A lone tryptophan, in company with two phenylalanines and a tyrosine, marks this site on the ricin-type beta-trefoil lectin domain protein of Rhizoctonia solani. The binder was a helical miniprotein of 91 residues. All structures and binding outcomes here were computed from models of the complex, and none was measured.

Target: MSFPEGRYRISSVHPENYRLAFYGHWAVQANVSSHVTVEIVNEAGAQKIRFNDHSITPSTSDWFGHENNLDPESRVVQQTPERGLTGQNLLWAITPSGPDVYFIKVWNGDFAWTIPQDPKNPTDILLQPAEGLPNQHWKIVPA

Starting binder: SGDEEVYFKTDGLLQKIEKGASIEENRKALEETLEAIKNSPVSLMSLKLFVNMTMDVIEEMGLKEDSENYKILMKLVKVLKKEVKKAEAAQ

Backbone model:
Amino acid sequence: MSFPEGRYRISSVHPENYRLAFYGHWAVQANVSSHVTVEIVNEAGAQKIRFNDHSITPSTSDWFGHENNLDPESRVVQQTPERGLTGQNLLWAITPSGPDVYFIKVWNGDFAWTIPQDPKNPTDILLQPAEGLPNQHWKIVPA
Amino acid sequence: SGDEEVYFKTDGLLQKIEKGASIEENRKALEETLEAIKNSPVSLMSLKLFVNMTMDVIEEMGLKEDSENYKILMKLVKVLKKEVKKAEAAQ
């Protein structure tokens, strides 16, 4: 299934307006004026998502990924040489759930991007069992 | 952490510019941000993020290249890109 490739901003739906941020790991944060922009591309029937890099040195380690052996404490992470994430650990399934609103799942698993319901600011992006809960929907709009 | 300190200083400067703070206030905020970058260890990913955040504001506000706020933000971008190169070279 394909997704229109391009640059996007991602924010939470419920609680609303937590935007992507990086504090040594990927998180979401409220009450900021700035947006992290990501690039979404299609690969092998799935999607890859990476930070939209304005640096002068292109990098192949900017992909959003996940580790093996997902559990309730699992979270969305940055691919790095130290983590060595490859293949399916960099693949996501993005499916619509409303106007500009999407569900983002691990490609070959039943875990979804989830913001905690009463989050700290900032908070991790968790990978929780995909249940279609309000806090598992994400606004993805063209940048 | 250094990532958090530099993030909040960067975002603070960007907010001042967006809200129309004086050039003097913005220059002071720039210097505080640059000092934090100098004195704090910041991860490569965070440095790249701060470049992205700063460029995003320049584009969204349509800052003209001859404006003082453009020059302020581009100075920050240049310092951040230099730190990116240093961090990449250390890998």

Each variant was made from, and compared with, the best binder so far, called the parent.

## Variant 1: positions 45 and 52

With isoleucine in place of Met45 and serine in place of Asn52, both in the binder's third helix, predicted binding was on par with the parent's. Neither binder settled convincingly on the target, so there were no contacts to interpret. The starting design remained the parent.

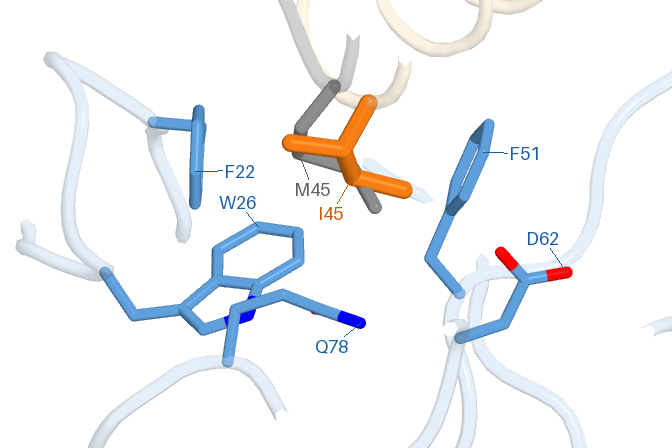
Isoleucine (orange) in place of Met45 (gray), with target Phe22, Trp26 and Phe51 (blue). Dashes in these pictures mark polar contacts in a single prediction; the text counts only contacts that most of the models share.

## Variant 2: position 88

With tyrosine in place of Glu88, in the fourth helix, the modelled complex was likely no tighter or looser than the parent's. Trading a charge for a ring left the binder's placement uncertain, and the change was not kept.

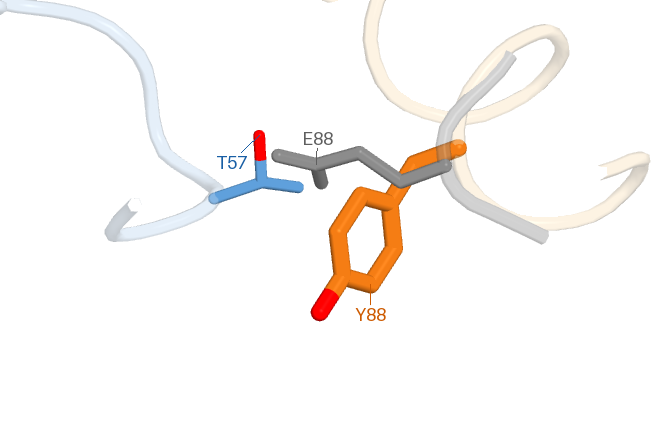
Tyrosine in place of Glu88, with target Thr57.

## Variant 3: position 11

In silico, affinity declined with tryptophan in place of Asp11, in the first helix. Without a reliable model of either complex, the cost could not be tied to the added bulk or the lost charge. Aspartate stayed.

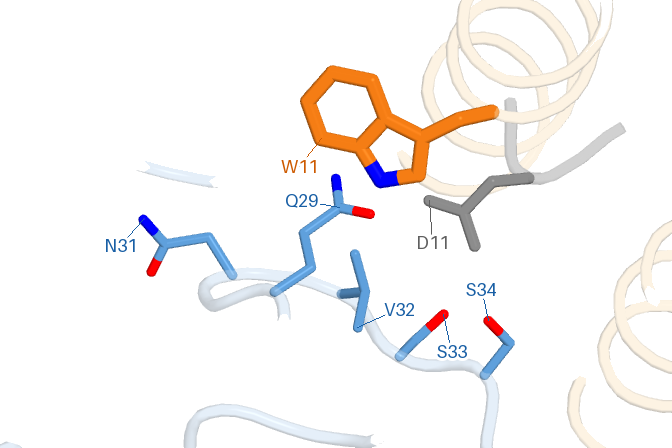
Tryptophan in place of Asp11, with target Val32, Ser33 and Ser34.

## Variant 4: positions 7 and 18

Phenylalanine in place of Tyr7, with tyrosine in place of Glu18, seemed to hurt predicted binding. The docking was still unresolved, and the effects of these first-helix changes could not be separated. Both were dropped.

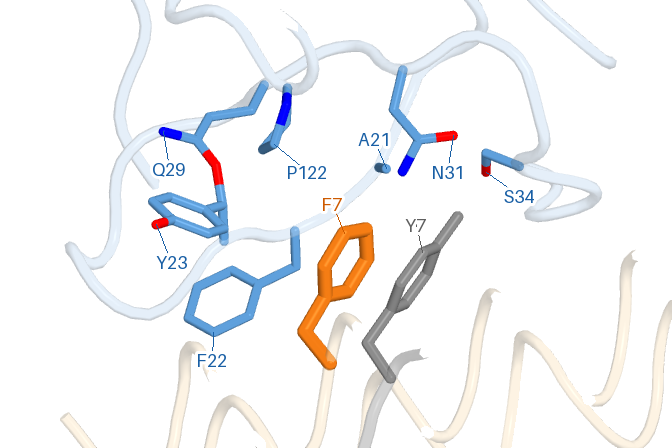
Phenylalanine in place of Tyr7, with target Phe22, Tyr23 and Gln29.

## Variant 5: position 81

The computed verdict on aspartate in place of Lys81 was reduced binding. This reversed a charge on the fourth helix, but no dependable contacts were available to explain the result. Lysine was retained.

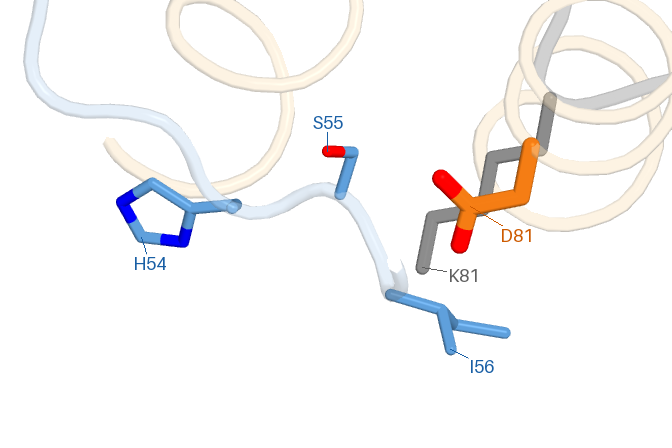
Aspartate in place of Lys81, with target His54, Ser55 and Ile56.

## Variant 6: positions 46 and 88

With phenylalanine in place of Ser46 and isoleucine in place of Glu88, predicted binding improved. The binder now took a definite position, with Phe46 on its third helix lying against the target's Phe22, while Ile88 made no consistent contact. Aromatic packing was a plausible cause, though the changes were not tested apart. Both went into the new parent.

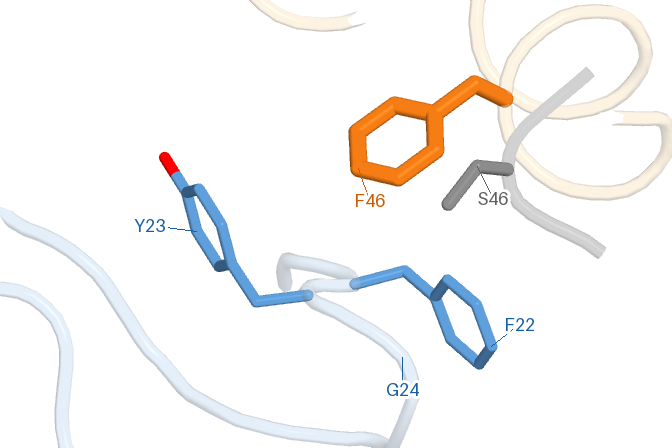
Phenylalanine in place of Ser46, with target Phe22, Tyr23 and Gly24.

## Variant 7: position 45

Predicted binding with arginine in place of Met45 was far worse than the parent's. Methionine had nestled among the target's Phe22, Trp26 and Phe51, and with arginine the binder lost its defined position. That aromatic pocket probably suited a flexible, nonpolar chain much better than a charge that was costly to bury. Methionine stayed.

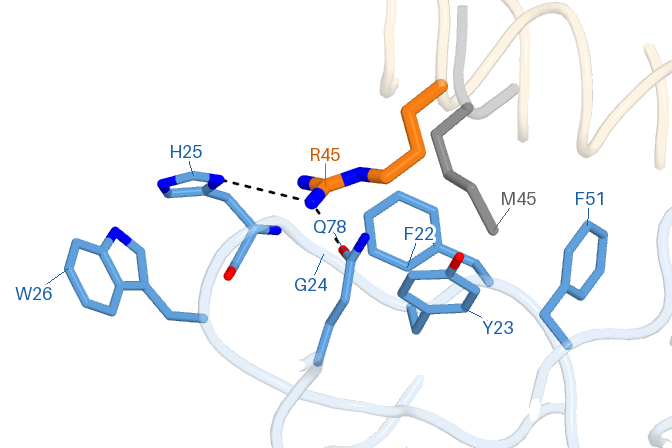
Arginine in place of Met45, with target Phe22, Trp26 and Phe51.

## Variant 8: position 11

With glutamate in place of Asp11, the modelled complex was likely much tighter than the parent's. Aspartate had hydrogen-bonded to the target's Ser33 and Ser34. Glutamate bonded to Ser34 and the Ser33 backbone, and also rested against Val32. Elsewhere, binder Gln15 gained a hydrogen bond to the target's Asn31 backbone, and binder Val57 met target Ser34. The extra methylene apparently gave the acid a better reach into this loop. This variant became the parent.

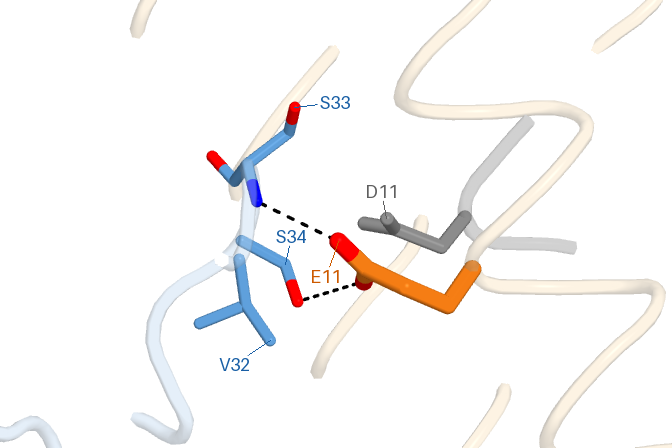
Glutamate in place of Asp11, with target Val32, Ser33 and Ser34.

## Variant 9: position 56

Computed affinity fell with serine in place of Asp56, in the third helix. Aspartate had formed a salt bridge with the target's Arg9, bonded to its His35 backbone and packed against His35 and Thr37. Serine preserved only the backbone bond, and binder Leu49 left target Val36. The missing charge pair probably mattered, and the change was dropped.

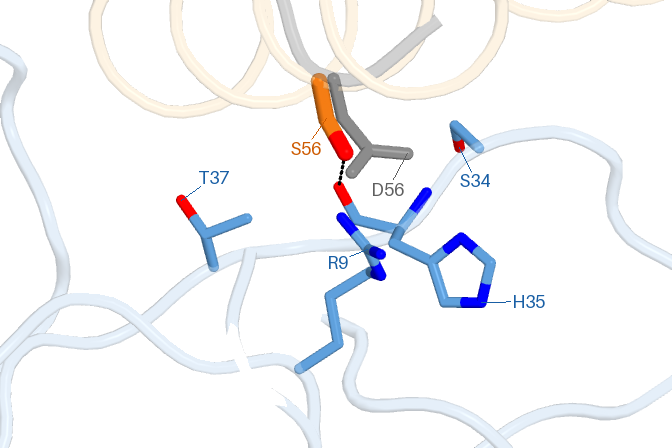
Serine in place of Asp56, with target Arg9, His35 and Thr37.

## Variant 10: position 7

Phenylalanine in place of Tyr7, on its own, seemed to hurt predicted binding severely. Tyrosine had lain against the target's Tyr23 and hydrogen-bonded to its Gln29, whereas the variant had no reliable placement. Only the hydroxyl was removed, suggesting that it helped anchor the first helix. Tyrosine stayed.

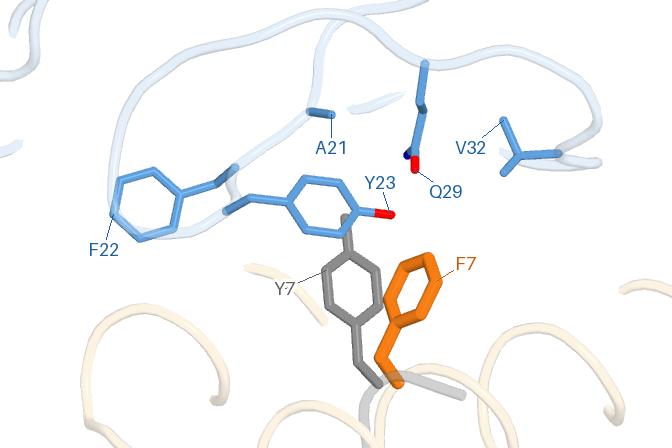
Phenylalanine in place of Tyr7, with target Tyr23 and Gln29.

## Variant 11: positions 11 and 59

For glutamine in place of Glu11 and phenylalanine in place of Glu59, the prediction was greatly reduced binding. Glu11 had held the target's Val32 to Ser34 loop, and Glu59, on the third helix, had formed a salt bridge with target Arg7. Without these acids the docking became uncertain. Either loss could have been responsible, and neither change was kept.

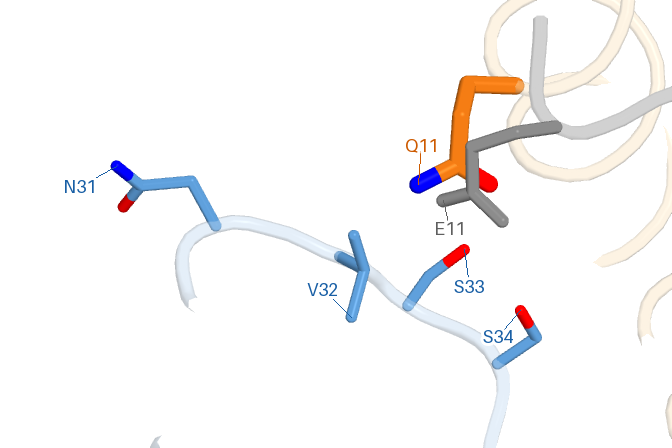
Glutamine in place of Glu11, with target Val32, Ser33 and Ser34.

## Variant 12: position 49

With phenylalanine in place of Leu49, in the third helix, modelled binding suffered badly. Leucine had touched the target's Phe22 and Val36, and the ring also reached Ala21 and Trp26. However, binder Gln15, Val51 and Asn52 lost contact with target Asn31, Ile56 and Val36, respectively. The larger side chain may have shifted the binder, at a cost that a new salt bridge from binder Lys48 to target Asp53 did not repay. Leucine stayed.

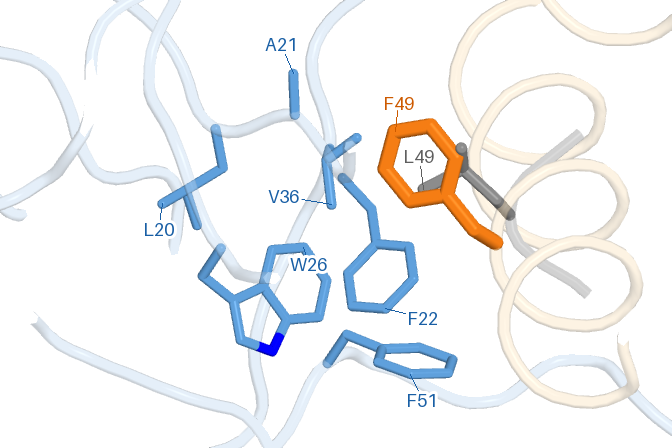
Phenylalanine in place of Leu49, with target Ala21, Phe22, Trp26 and Val36.

## Variant 13: position 46

Binding with threonine in place of Phe46 was predicted to be far weaker than the parent's. The packing against target Phe22 gave way to an unresolved complex, as with the original serine. Small polar side chains apparently could not cover that ring, and phenylalanine was retained.

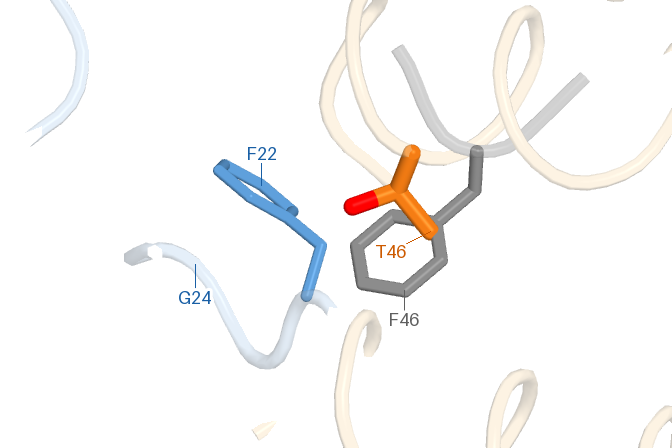
Threonine in place of Phe46, with target Phe22 and Gly24.

## Variant 14: position 53

With asparagine in place of Met53, in the third helix, the computed complex was likely much looser than the parent's. Asparagine kept methionine's contact with target Ser34 and added a hydrogen bond to it, while binder Glu60 paired with target Arg9. But the binder's Asn52 lost its packing on the target's Val36 and its bonds to the target's Thr37 and Asn52 backbone. Disturbing this neighbor probably outweighed the gains, and the change was discarded.

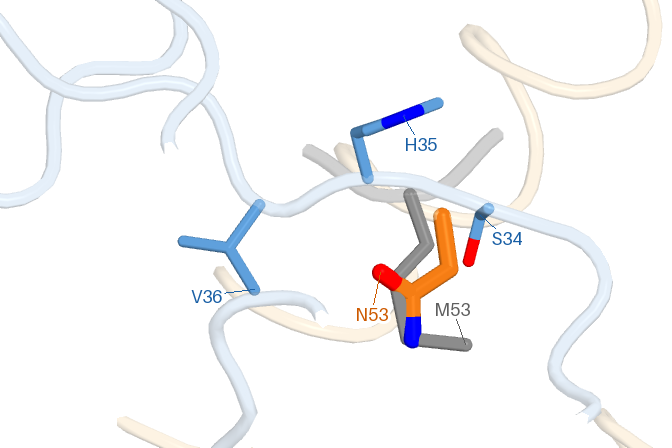
Asparagine in place of Met53, with target Ser34, His35 and Val36.

## Variant 15: positions 7 and 41

In silico, affinity dropped steeply with phenylalanine in place of Tyr7 and lysine in place of Pro41. The proline, in a binder loop, had made no lasting target contact. The docking again became uncertain, and losing the hydroxyl that bonded to target Gln29 had already been enough for that. Neither change was kept.

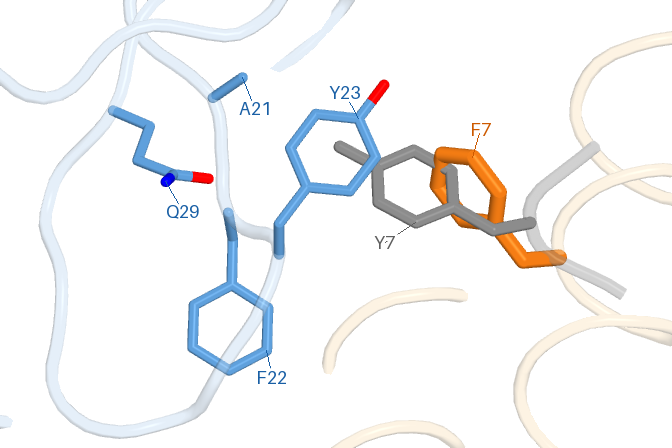
Phenylalanine in place of Tyr7, with target Phe22, Tyr23 and Gln29.

## Variant 16: positions 7 and 81

Lysine in place of Tyr7, with arginine in place of Lys81, seemed to hurt greatly in the model. Lys7 packed against and bonded to target Tyr23 but missed Gln29. Position 81 traded the target's Ile56 for its Ser55 and His54 backbone. Binder Glu11, Gln15 and Val51 also lost contacts. The result fitted a need for tyrosine at 7, though arginine may have contributed. Both changes were dropped.

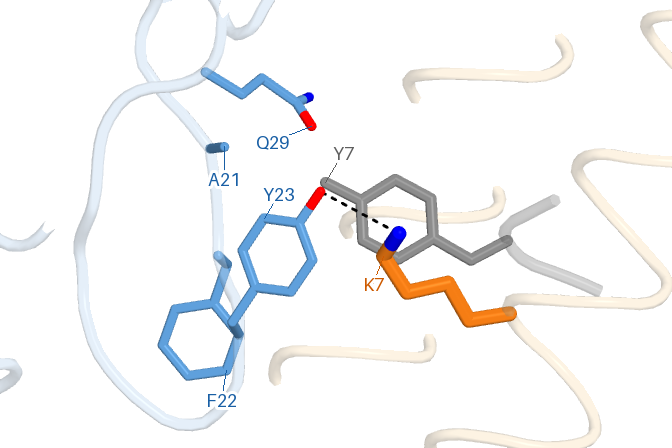
Lysine in place of Tyr7, with target Tyr23 and Gln29.

## Variant 17: position 4

The predicted verdict on methionine in place of Glu4, in the first helix, was improved binding. Glutamate had made no stable contact, whereas methionine lay against the target's Tyr23. Binder Phe8 joined it there, and binder Leu49 reached target Phe51. A nonpolar chain probably covered the tyrosine ring better than an acid could. The change was kept.

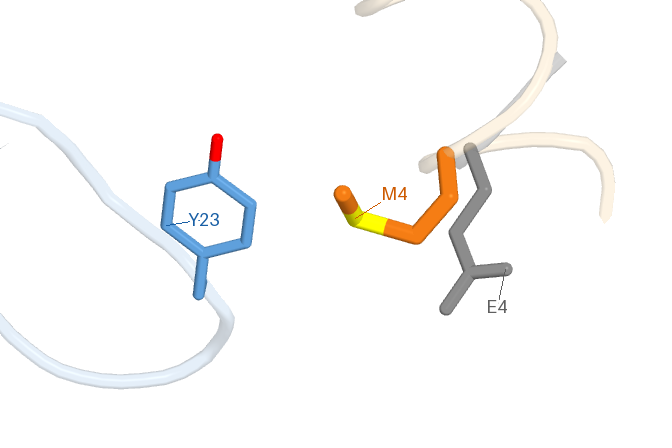
Methionine in place of Glu4, with target Tyr23.

## The final design

The best design carried Met4, Glu11, Phe46 and Ile88. It had a confidently modelled interface and was predicted to bind far better than the starting binder.

Final binder: SGDMEVYFKTEGLLQKIEKGASIEENRKALEETLEAIKNSPVSLMFLKLFVNMTMDVIEEMGLKEDSENYKILMKLVKVLKKEVKKAIAAQ

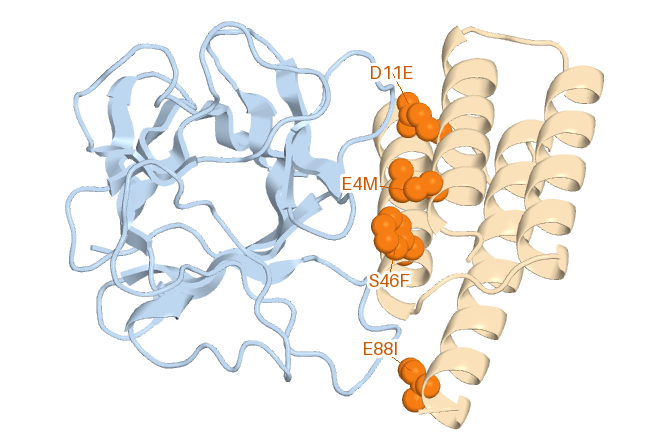
The final complex, with the target in pale blue, the binder in pale orange and side chains that differ from the start as orange spheres.

The predictions favored nonpolar cover for the target's aromatic residues. Binder Met45 sat among Phe22, Trp26 and Phe51, Phe46 lay over Phe22 and Tyr23, Leu49 fitted against Phe22, Val36 and Phe51, and Met4 and Phe8 covered Tyr23. At binder position 7 they favored tyrosine, which in the final model packed against target Tyr23 and bonded to the Phe22 backbone instead of Gln29.

Around that core, they favored well-placed polar groups: binder Glu11 at the target's serine loop, Asp56 against target Arg9 and, less certainly, Glu59 against target Arg7. Binder Asn52, beside Met53, bonded to target Thr37. Binder Lys81 and Ile88 met target Ile56 and Thr57, though their individual value in this complex was not isolated.

The models argued against arginine at binder position 45, small polar residues at 46, a bulky ring at 49, asparagine at 53, and removing the hydroxyl at 7 or the charge at 56. New local contacts tended not to pay when established ones were lost elsewhere.